# Side-chain swaps in an antibody against a Thermincola monooxygenase

The starting design is an antibody Fv, with heavy (HC) and light (LC) variable domains, set against a largely helical face of antibiotic biosynthesis monooxygenase from Thermincola.

Target: MIISIGRLVFKPGMEAKGLETVFENSALGAEQKGCLEATVLQNLDNPAEVLLISKWQDQVSYSNAITNLKRDPKARRLFLKVLPQLEKQPTYASYKILPT

Starting design: VH: DVQLQESGPSLVKPSQTLSLTCSVTGDFKHTWPWSWIRKFPGNRLEYMGYVGAVGLAEYNPSLKSRISITRDTSKNQYYLDLNSVTTEDTATYYCANSSLTYWGQGTLVTVSA VL: DIVLTQSPATLSVTPGNSVSLSCRASQSISNFLHWYQQKSHESPRLLIKYASTLESGIPSRFSGSGSGTDFTLSINSVETEDFGMYFCQQGLDDIHTFGGGTKLEIK

Structure prediction before any mutation:
Amino acid sequence: MIISIGRLVFKPGMEAKGLETVFENSALGAEQKGCLEATVLQNLDNPAEVLLISKWQDQVSYSNAITNLKRDPKARRLFLKVLPQLEKQPTYASYKILPT
Amino acid sequence: DVQLQESGPSLVKPSQTLSLTCSVTGDFKHTWPWSWIRKFPGNRLEYMGYVGAVGLAEYNPSLKSRISITRDTSKNQYYLDLNSVTTEDTATYYCANSSLTYWGQGTLVTVSA
Amino acid sequence: DIVLTQSPATLSVTPGNSVSLSCRASQSISNFLHWYQQKSHESPRLLIKYASTLESGIPSRFSGSGSGTDFTLSINSVETEDFGMYFCQQGLDDIHTFGGGTKLEIK
């Protein structure tokens, strides 16, 4: 299983508009084959900071989803829409779940 | 899979407010922005507007300030209010997801004295 | 506002023949053009997204082409189940618009 985490920090006053864009982007990710979960988290101490978390069945489904979304016109438009709402460039990382 | 179902009155008098509910069930994508669309008797489709996950809405300018689209996330319900209706608002009303891939079955609303 | 003009308004065809439906936008919408089918007493069904991408579960006899302002929906070897209304829809603006529709009917 793969966990993807995007971190976004909105400009002051842009939080509501930014969240609307982020929720729409999360829905596109959730439509991808192999997406098990898509969640938006807001930092309790800093409401301008949100995390885009998605859970994927395996590496193949995750890689396919990334390729599809990079080519998806709606996903590209949403990314361009969110950029002016951000205080700084977003960061993304992917994680493998380690067995315990 | 997501299922959408419209509910509300089938007959509304002129000058009243048309109020409809969209209930969303099935596979948990409850954070998707939700849209209202209507089809007039002449087969013309009109996109009315949408409401997002945090409650911000955008409306078709043709509906001016007559329209309100709201959300109750605890019930997975989305609402359409159209004020000051006339016979020209007679249409089949649909709710749909933001990509317009899932549609309700539609509900015919007739505006008649 | 982006106006979509569909032609012809009605298209009569014998099953087994192929047809093309036109949608023209009043300004460039790139590939943000989608095609829907609506049969009597049914909700609209998405056929083609982003001008040319076939929606999952739609028969391969449907195809879409075009970009900018001129778009075409093609149906190769029309089947009796294909008769009904066809709409184009622009998704460039957050407030979408629809074409006036083309009625596909049996000749």

Residues are numbered sequentially along each chain, not by an antibody scheme. The backbone of HC residues 53 to 56, in CDR-H2, hydrogen-bonds to target Glu20, while HC Pro33 rests on target Glu24. LC Phe32 and Tyr50 lie against target Pro73, and LC Asp94 forms salt bridges with target Arg77 and Lys81.

All structures and outcomes here are computed, not measured in an assay. Each mutant is made from the running best and compared with it.

## 1. LC Tyr50Arg

This mutant is predicted to bind worse. The tyrosine, in CDR-L2, lies against target Pro73, and a flexible, charged arginine may be a poor substitute for its flat ring. The mutant cannot be placed reliably, so its contacts are unknown.

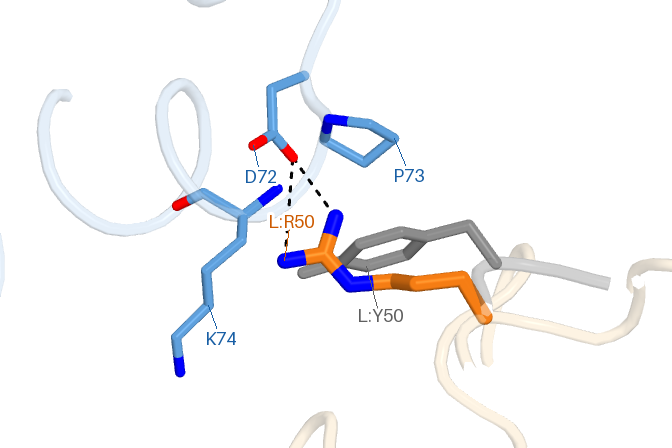
LC Tyr50Arg near target Asp72, Pro73 and Lys74, with the old side chain gray, the new one orange and target residues blue. These views use one predicted model apiece and draw its polar contacts as dashes; the description keeps to bonds found in a majority of the models.

## 2. HC Gly52Glu

Predicted binding is weaker. The CDR-H2 glycine only grazes target Glu20. A glutamate could crowd the loop and repel that acid, though no dependable pose confirms either effect.

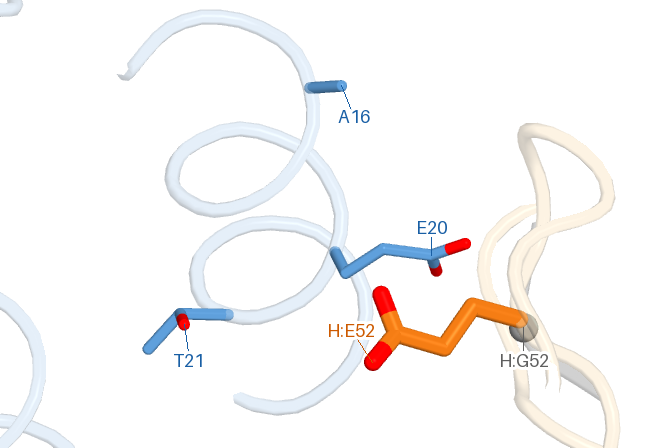
HC Gly52Glu laid onto the earlier pose, near target Ala16, Glu20 and Thr21.

## 3. HC Leu56Ile

The swap is predicted to impair binding. The CDR-H2 leucine nestles against target Ala16, Lys17 and Glu20. Isoleucine is equally large but branches closer to the backbone, which may spoil the fit; its placement is uncertain.

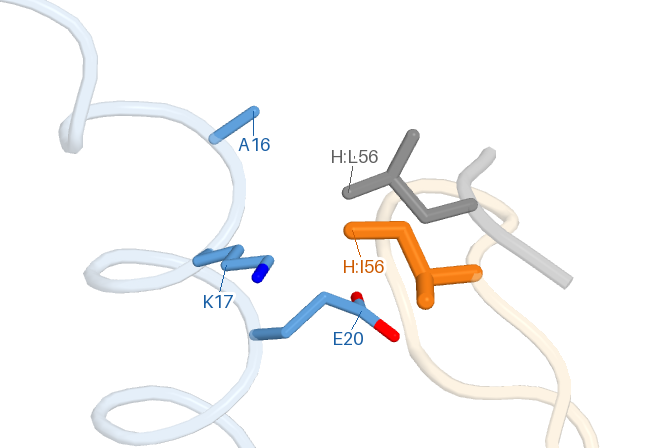
HC Leu56Ile near target Ala16, Lys17 and Glu20.

## 4. HC Val54Arg and Leu56Ile

Together these swaps are expected to reduce affinity. The valine touches target Leu19, Glu20 and Phe23, a partly nonpolar patch that may not suit arginine. However, the pose is unresolved, and the isoleucine is unfavorable alone, so arginine's own effect is unknown.

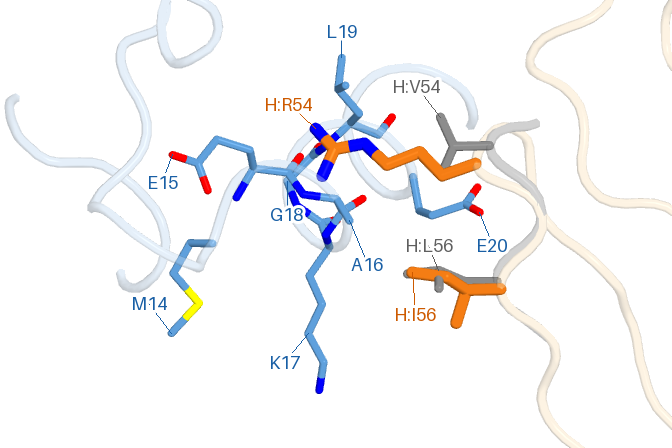
HC Val54Arg and Leu56Ile laid onto the earlier pose, near target residues Met14 through Glu20.

## 5. HC Lys29Ser

The serine mutant is predicted to bind worse. This CDR-H1 lysine has no lasting contact with the target, and the mutant has no reliable pose, so contacts do not explain the result.

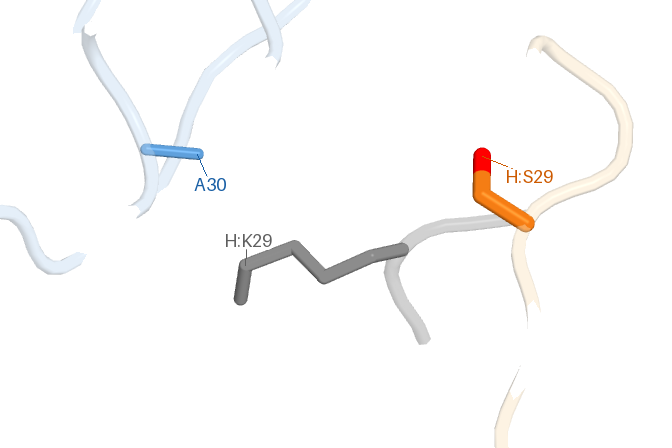
HC Lys29Ser near target Ala30.

## 6. LC Gly91Lys

Lysine here is predicted to impair binding. The CDR-L3 glycine brushes target Arg77. A long, positive side chain may be unwelcome beside this basic stretch, although the model cannot settle on a pose. The starting design remains the running best.

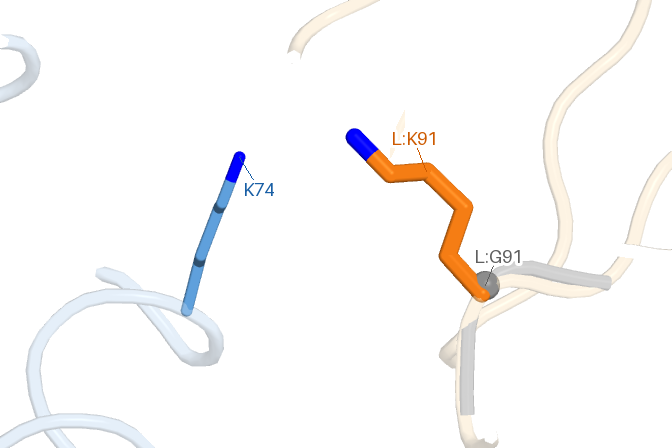
LC Gly91Lys laid onto the earlier pose, near target Lys74.

## 7. HC Ala53Trp and Ser99Asp

This mutant is predicted to bind better and becomes the running best. Like alanine, HC Trp53 touches target Phe23 and hydrogen-bonds through its backbone to target Glu20, but it offers a much broader nonpolar surface. In CDR-H3, the aspartate turns a glancing contact with target Lys74 into a salt bridge. Either swap, or both, could account for the gain.

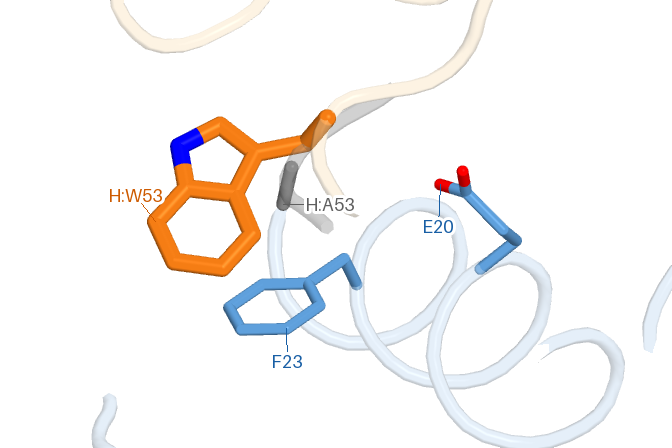
HC Ala53Trp near target Glu20 and Phe23.

## 8. HC Gly52Thr

Predicted binding is far weaker. Threonine replaces the glycine at the edge of target Glu20, and no trustworthy pose emerges. Since threonine is neutral, charge repulsion cannot be the whole explanation at this position; space or backbone shape probably matters.

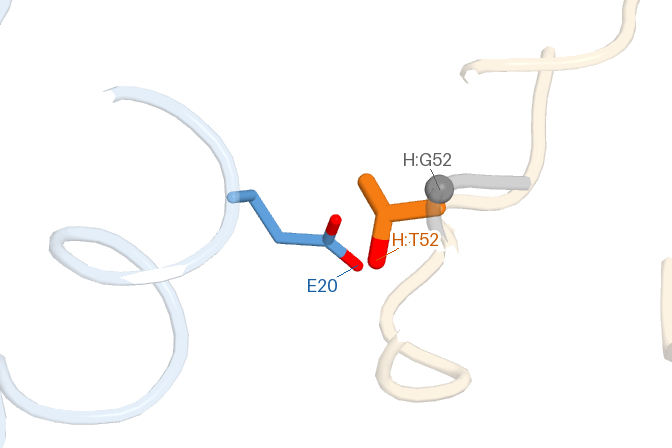
HC Gly52Thr laid onto the earlier pose, near target Glu20.

## 9. LC Phe32Tyr

The swap is expected to enhance affinity, and it is carried forward. The CDR-L1 ring still rests against target Pro73 and Arg77, while the added hydroxyl hydrogen-bonds to the backbone of target Pro73. The likely benefit is a new polar contact with the packing preserved.

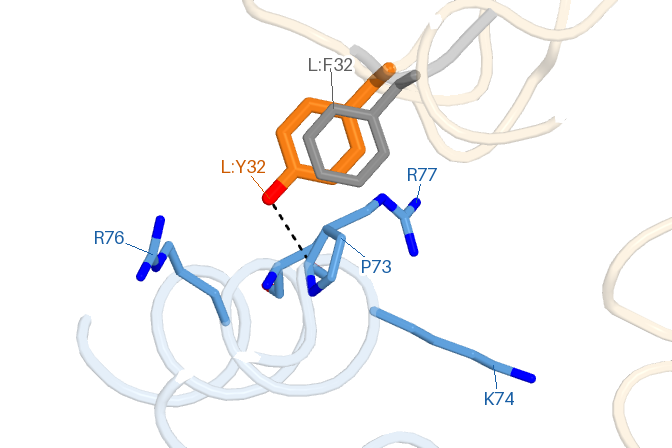
LC Phe32Tyr near target Pro73, Lys74, Arg76 and Arg77.

## 10. HC Trp32Lys

Predicted binding is stronger, making this the running best. Neither side chain at this CDR-H1 position holds a steady target contact, but the pose shifts. HC Val54 reaches target Ala16, and LC Ser30 meets target Pro73. LC Tyr32 trades its hydrogen bond to target Pro73 for one to target Asp72 and leaves target Arg77. HC Asp99 loses its salt bridge. The benefit appears indirect, arising from how the whole Fv sits.

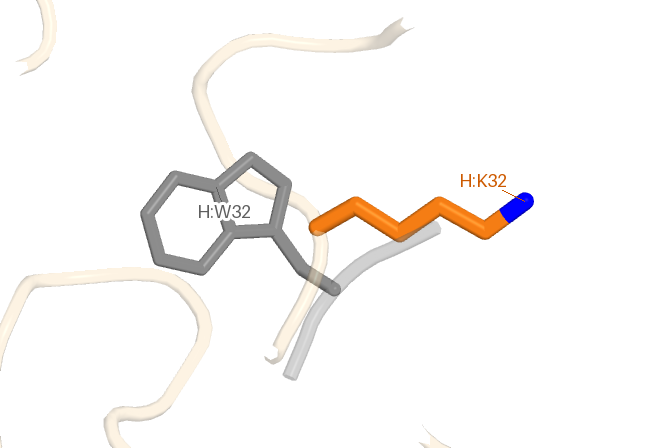
HC Trp32Lys with the old binder laid onto the new pose, and no target residue close enough to draw.

## 11. HC Gly52Ser

This mutant is predicted to bind far worse. Even a small serine in place of the glycine bordering target Glu20 leaves the complex without a reliable pose. Taken with glutamate and threonine, this suggests that the loop needs either glycine's lack of a side chain or its unusual backbone freedom.

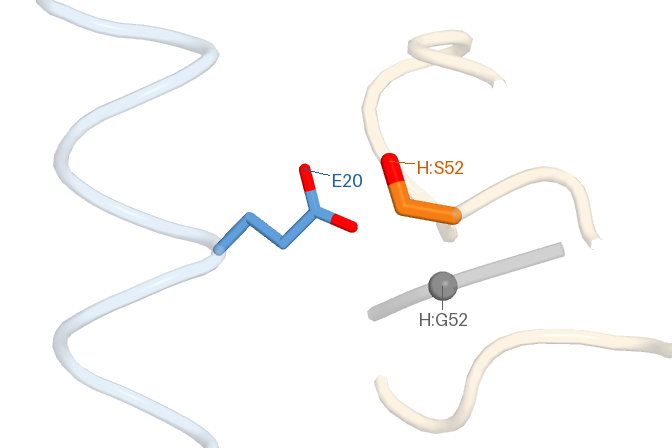
HC Gly52Ser near target Glu20.

## 12. LC Leu92Val and Asp94Glu

Predicted binding is essentially unchanged, and neither CDR-L3 swap is kept. Leucine lies against target Pro73, Lys74 and Arg77; the shorter valine keeps the proline contact and makes a backbone hydrogen bond to the arginine. Glutamate, like aspartate, pairs with target Lys81 while sitting near the like-charged target Glu24. LC Asp93 loses its salt bridge to target Arg77. The gains and losses may cancel.

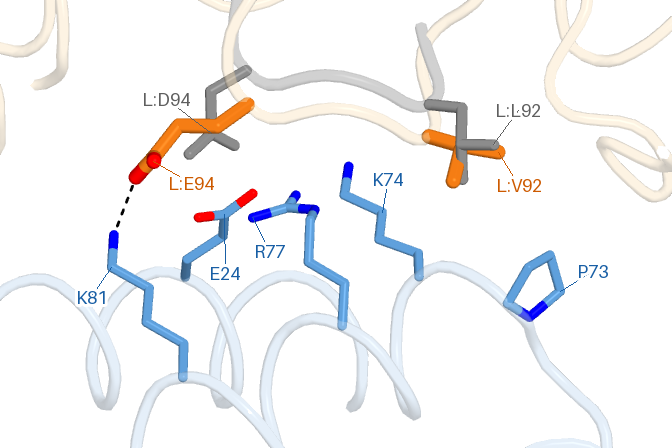
LC Leu92Val and Asp94Glu near target Glu24, Pro73, Lys74, Arg77 and Lys81.

## 13. LC Gln27Arg

The mutant is predicted to bind about as well, so the running best stands. The CDR-L1 glutamine skims target Arg77, whereas arginine makes no lasting contact. The salt bridge to target Arg77 passes from LC Asp93 to LC Asp94, and LC Leu92 exchanges packing against it for a backbone hydrogen bond. These arrangements seem roughly equivalent.

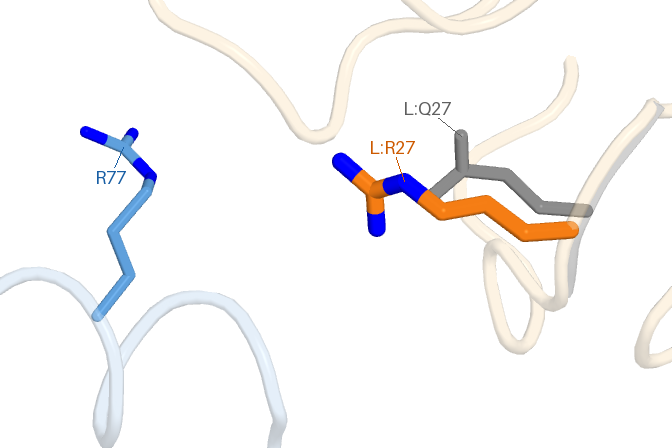
LC Gln27Arg near target Arg77.

## 14. HC Leu56Phe

Phenylalanine is expected to reduce affinity and is not kept. It preserves leucine's contacts with target Ala16, Lys17 and Glu20, but LC Leu92 no longer rests on target Arg77. As with isoleucine, side-chain shape may matter, though the local contacts show no clear fault.

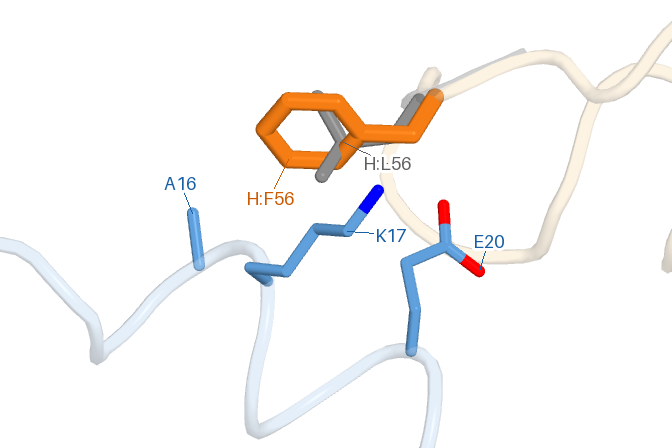
HC Leu56Phe near target Ala16, Lys17 and Glu20.

## 15. HC Trp53Ala and Leu56Ala

The double mutant is predicted to bind worse. Both alanines retain the backbone hydrogen bonds to target Glu20 and touch the same target residues as before. Smaller side chains presumably bury less surface, but this mutant cannot divide the loss between them.

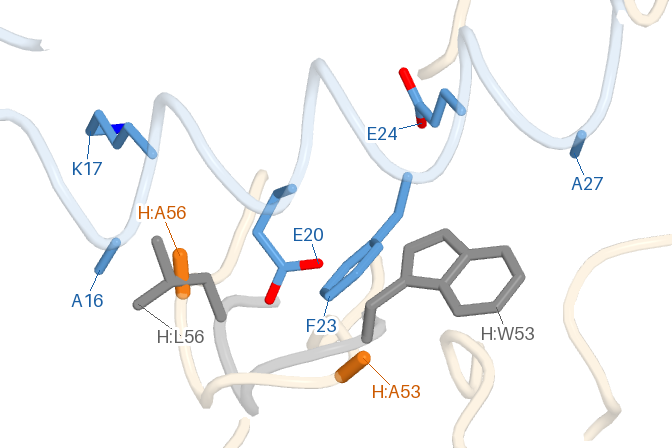
HC Trp53Ala and Leu56Ala near target Ala16, Lys17, Glu20, Phe23, Glu24 and Ala27.

## 16. HC Lys32Trp and Trp53Ala

Reverting both positions is predicted to impair binding. HC Ala53 keeps its partners, HC Trp32 grazes target Glu24, and the pose shifts. HC Pro33 returns to target Glu24, HC Asp99 regains target Lys74, and LC Tyr32 hydrogen-bonds to target Pro73 instead of Asp72. LC Ser30 loses target Pro73. The restored salt bridge apparently does not make up for what is lost.

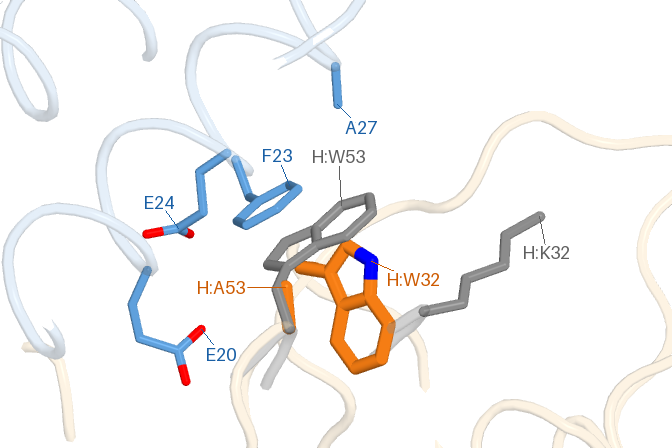
HC Lys32Trp and Trp53Ala near target Glu20, Phe23, Glu24 and Ala27.

## 17. HC Trp53Ala

Predicted binding is weaker. Alanine still contacts target Glu20 and Phe23, and HC Tyr50 even gains a hydrogen bond to target Glu24. This single swap shows that tryptophan contributes in its own right, probably by covering target Phe23 more fully.

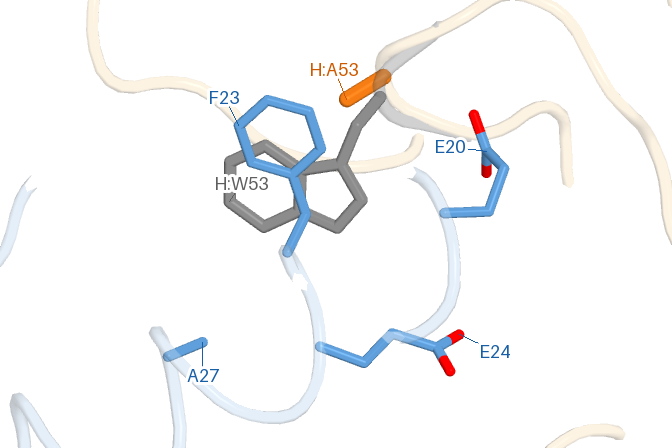
HC Trp53Ala near target Glu20, Phe23, Glu24 and Ala27.

## What this target wants from a binder

The best design overall is mutant 10, carrying HC Trp32Lys, Ala53Trp and Ser99Asp, and LC Phe32Tyr. It is predicted to bind far better than the starting design, with moderate confidence in the modelled interface.

Final design: VH: DVQLQESGPSLVKPSQTLSLTCSVTGDFKHTKPWSWIRKFPGNRLEYMGYVGWVGLAEYNPSLKSRISITRDTSKNQYYLDLNSVTTEDTATYYCANSDLTYWGQGTLVTVSA VL: DIVLTQSPATLSVTPGNSVSLSCRASQSISNYLHWYQQKSHESPRLLIKYASTLESGIPSRFSGSGSGTDFTLSINSVETEDFGMYFCQQGLDDIHTFGGGTKLEIK

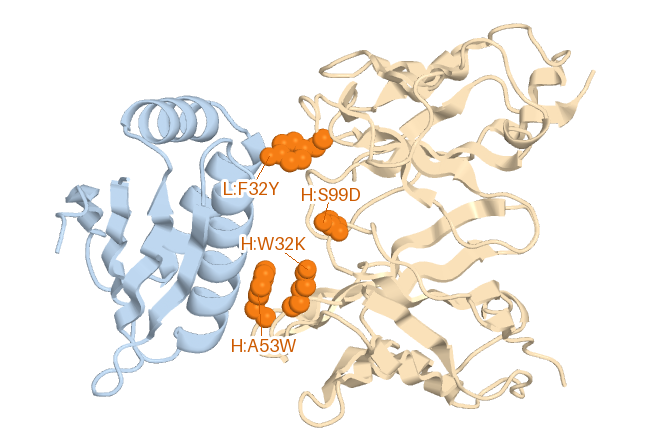
The final complex, with the target pale blue, the binder pale orange and side chains that differ from the start as orange spheres.

The predictions favor a CDR-H2 backbone that hydrogen-bonds to target Glu20, with glycine at HC 52, a large aromatic at HC 53 against target Phe23, and leucine at HC 56 against target Ala16 and Lys17. HC Val54 adds nonpolar packing. Lysine is preferred to tryptophan at HC 32, apparently for its effect on the pose, while the separate value of HC Asp99 is untested.

On the light chain, they favor tyrosine at LC 32, where it can both pack and hydrogen-bond around target Asp72 and Pro73. LC Tyr50 and Gly91 end up hydrogen-bonding to target Glu31 and Lys74, respectively. The acidic LC Asp93 and Asp94 complement target Arg77 and Lys81, and the conservative pair of swaps at LC 92 and 94 is tolerated.

The predictions weigh most heavily against replacing HC Gly52. They also disfavor shrinking HC Trp53, reshaping HC Leu56, putting serine at HC 29, and introducing a positive side chain at LC 50 or 91.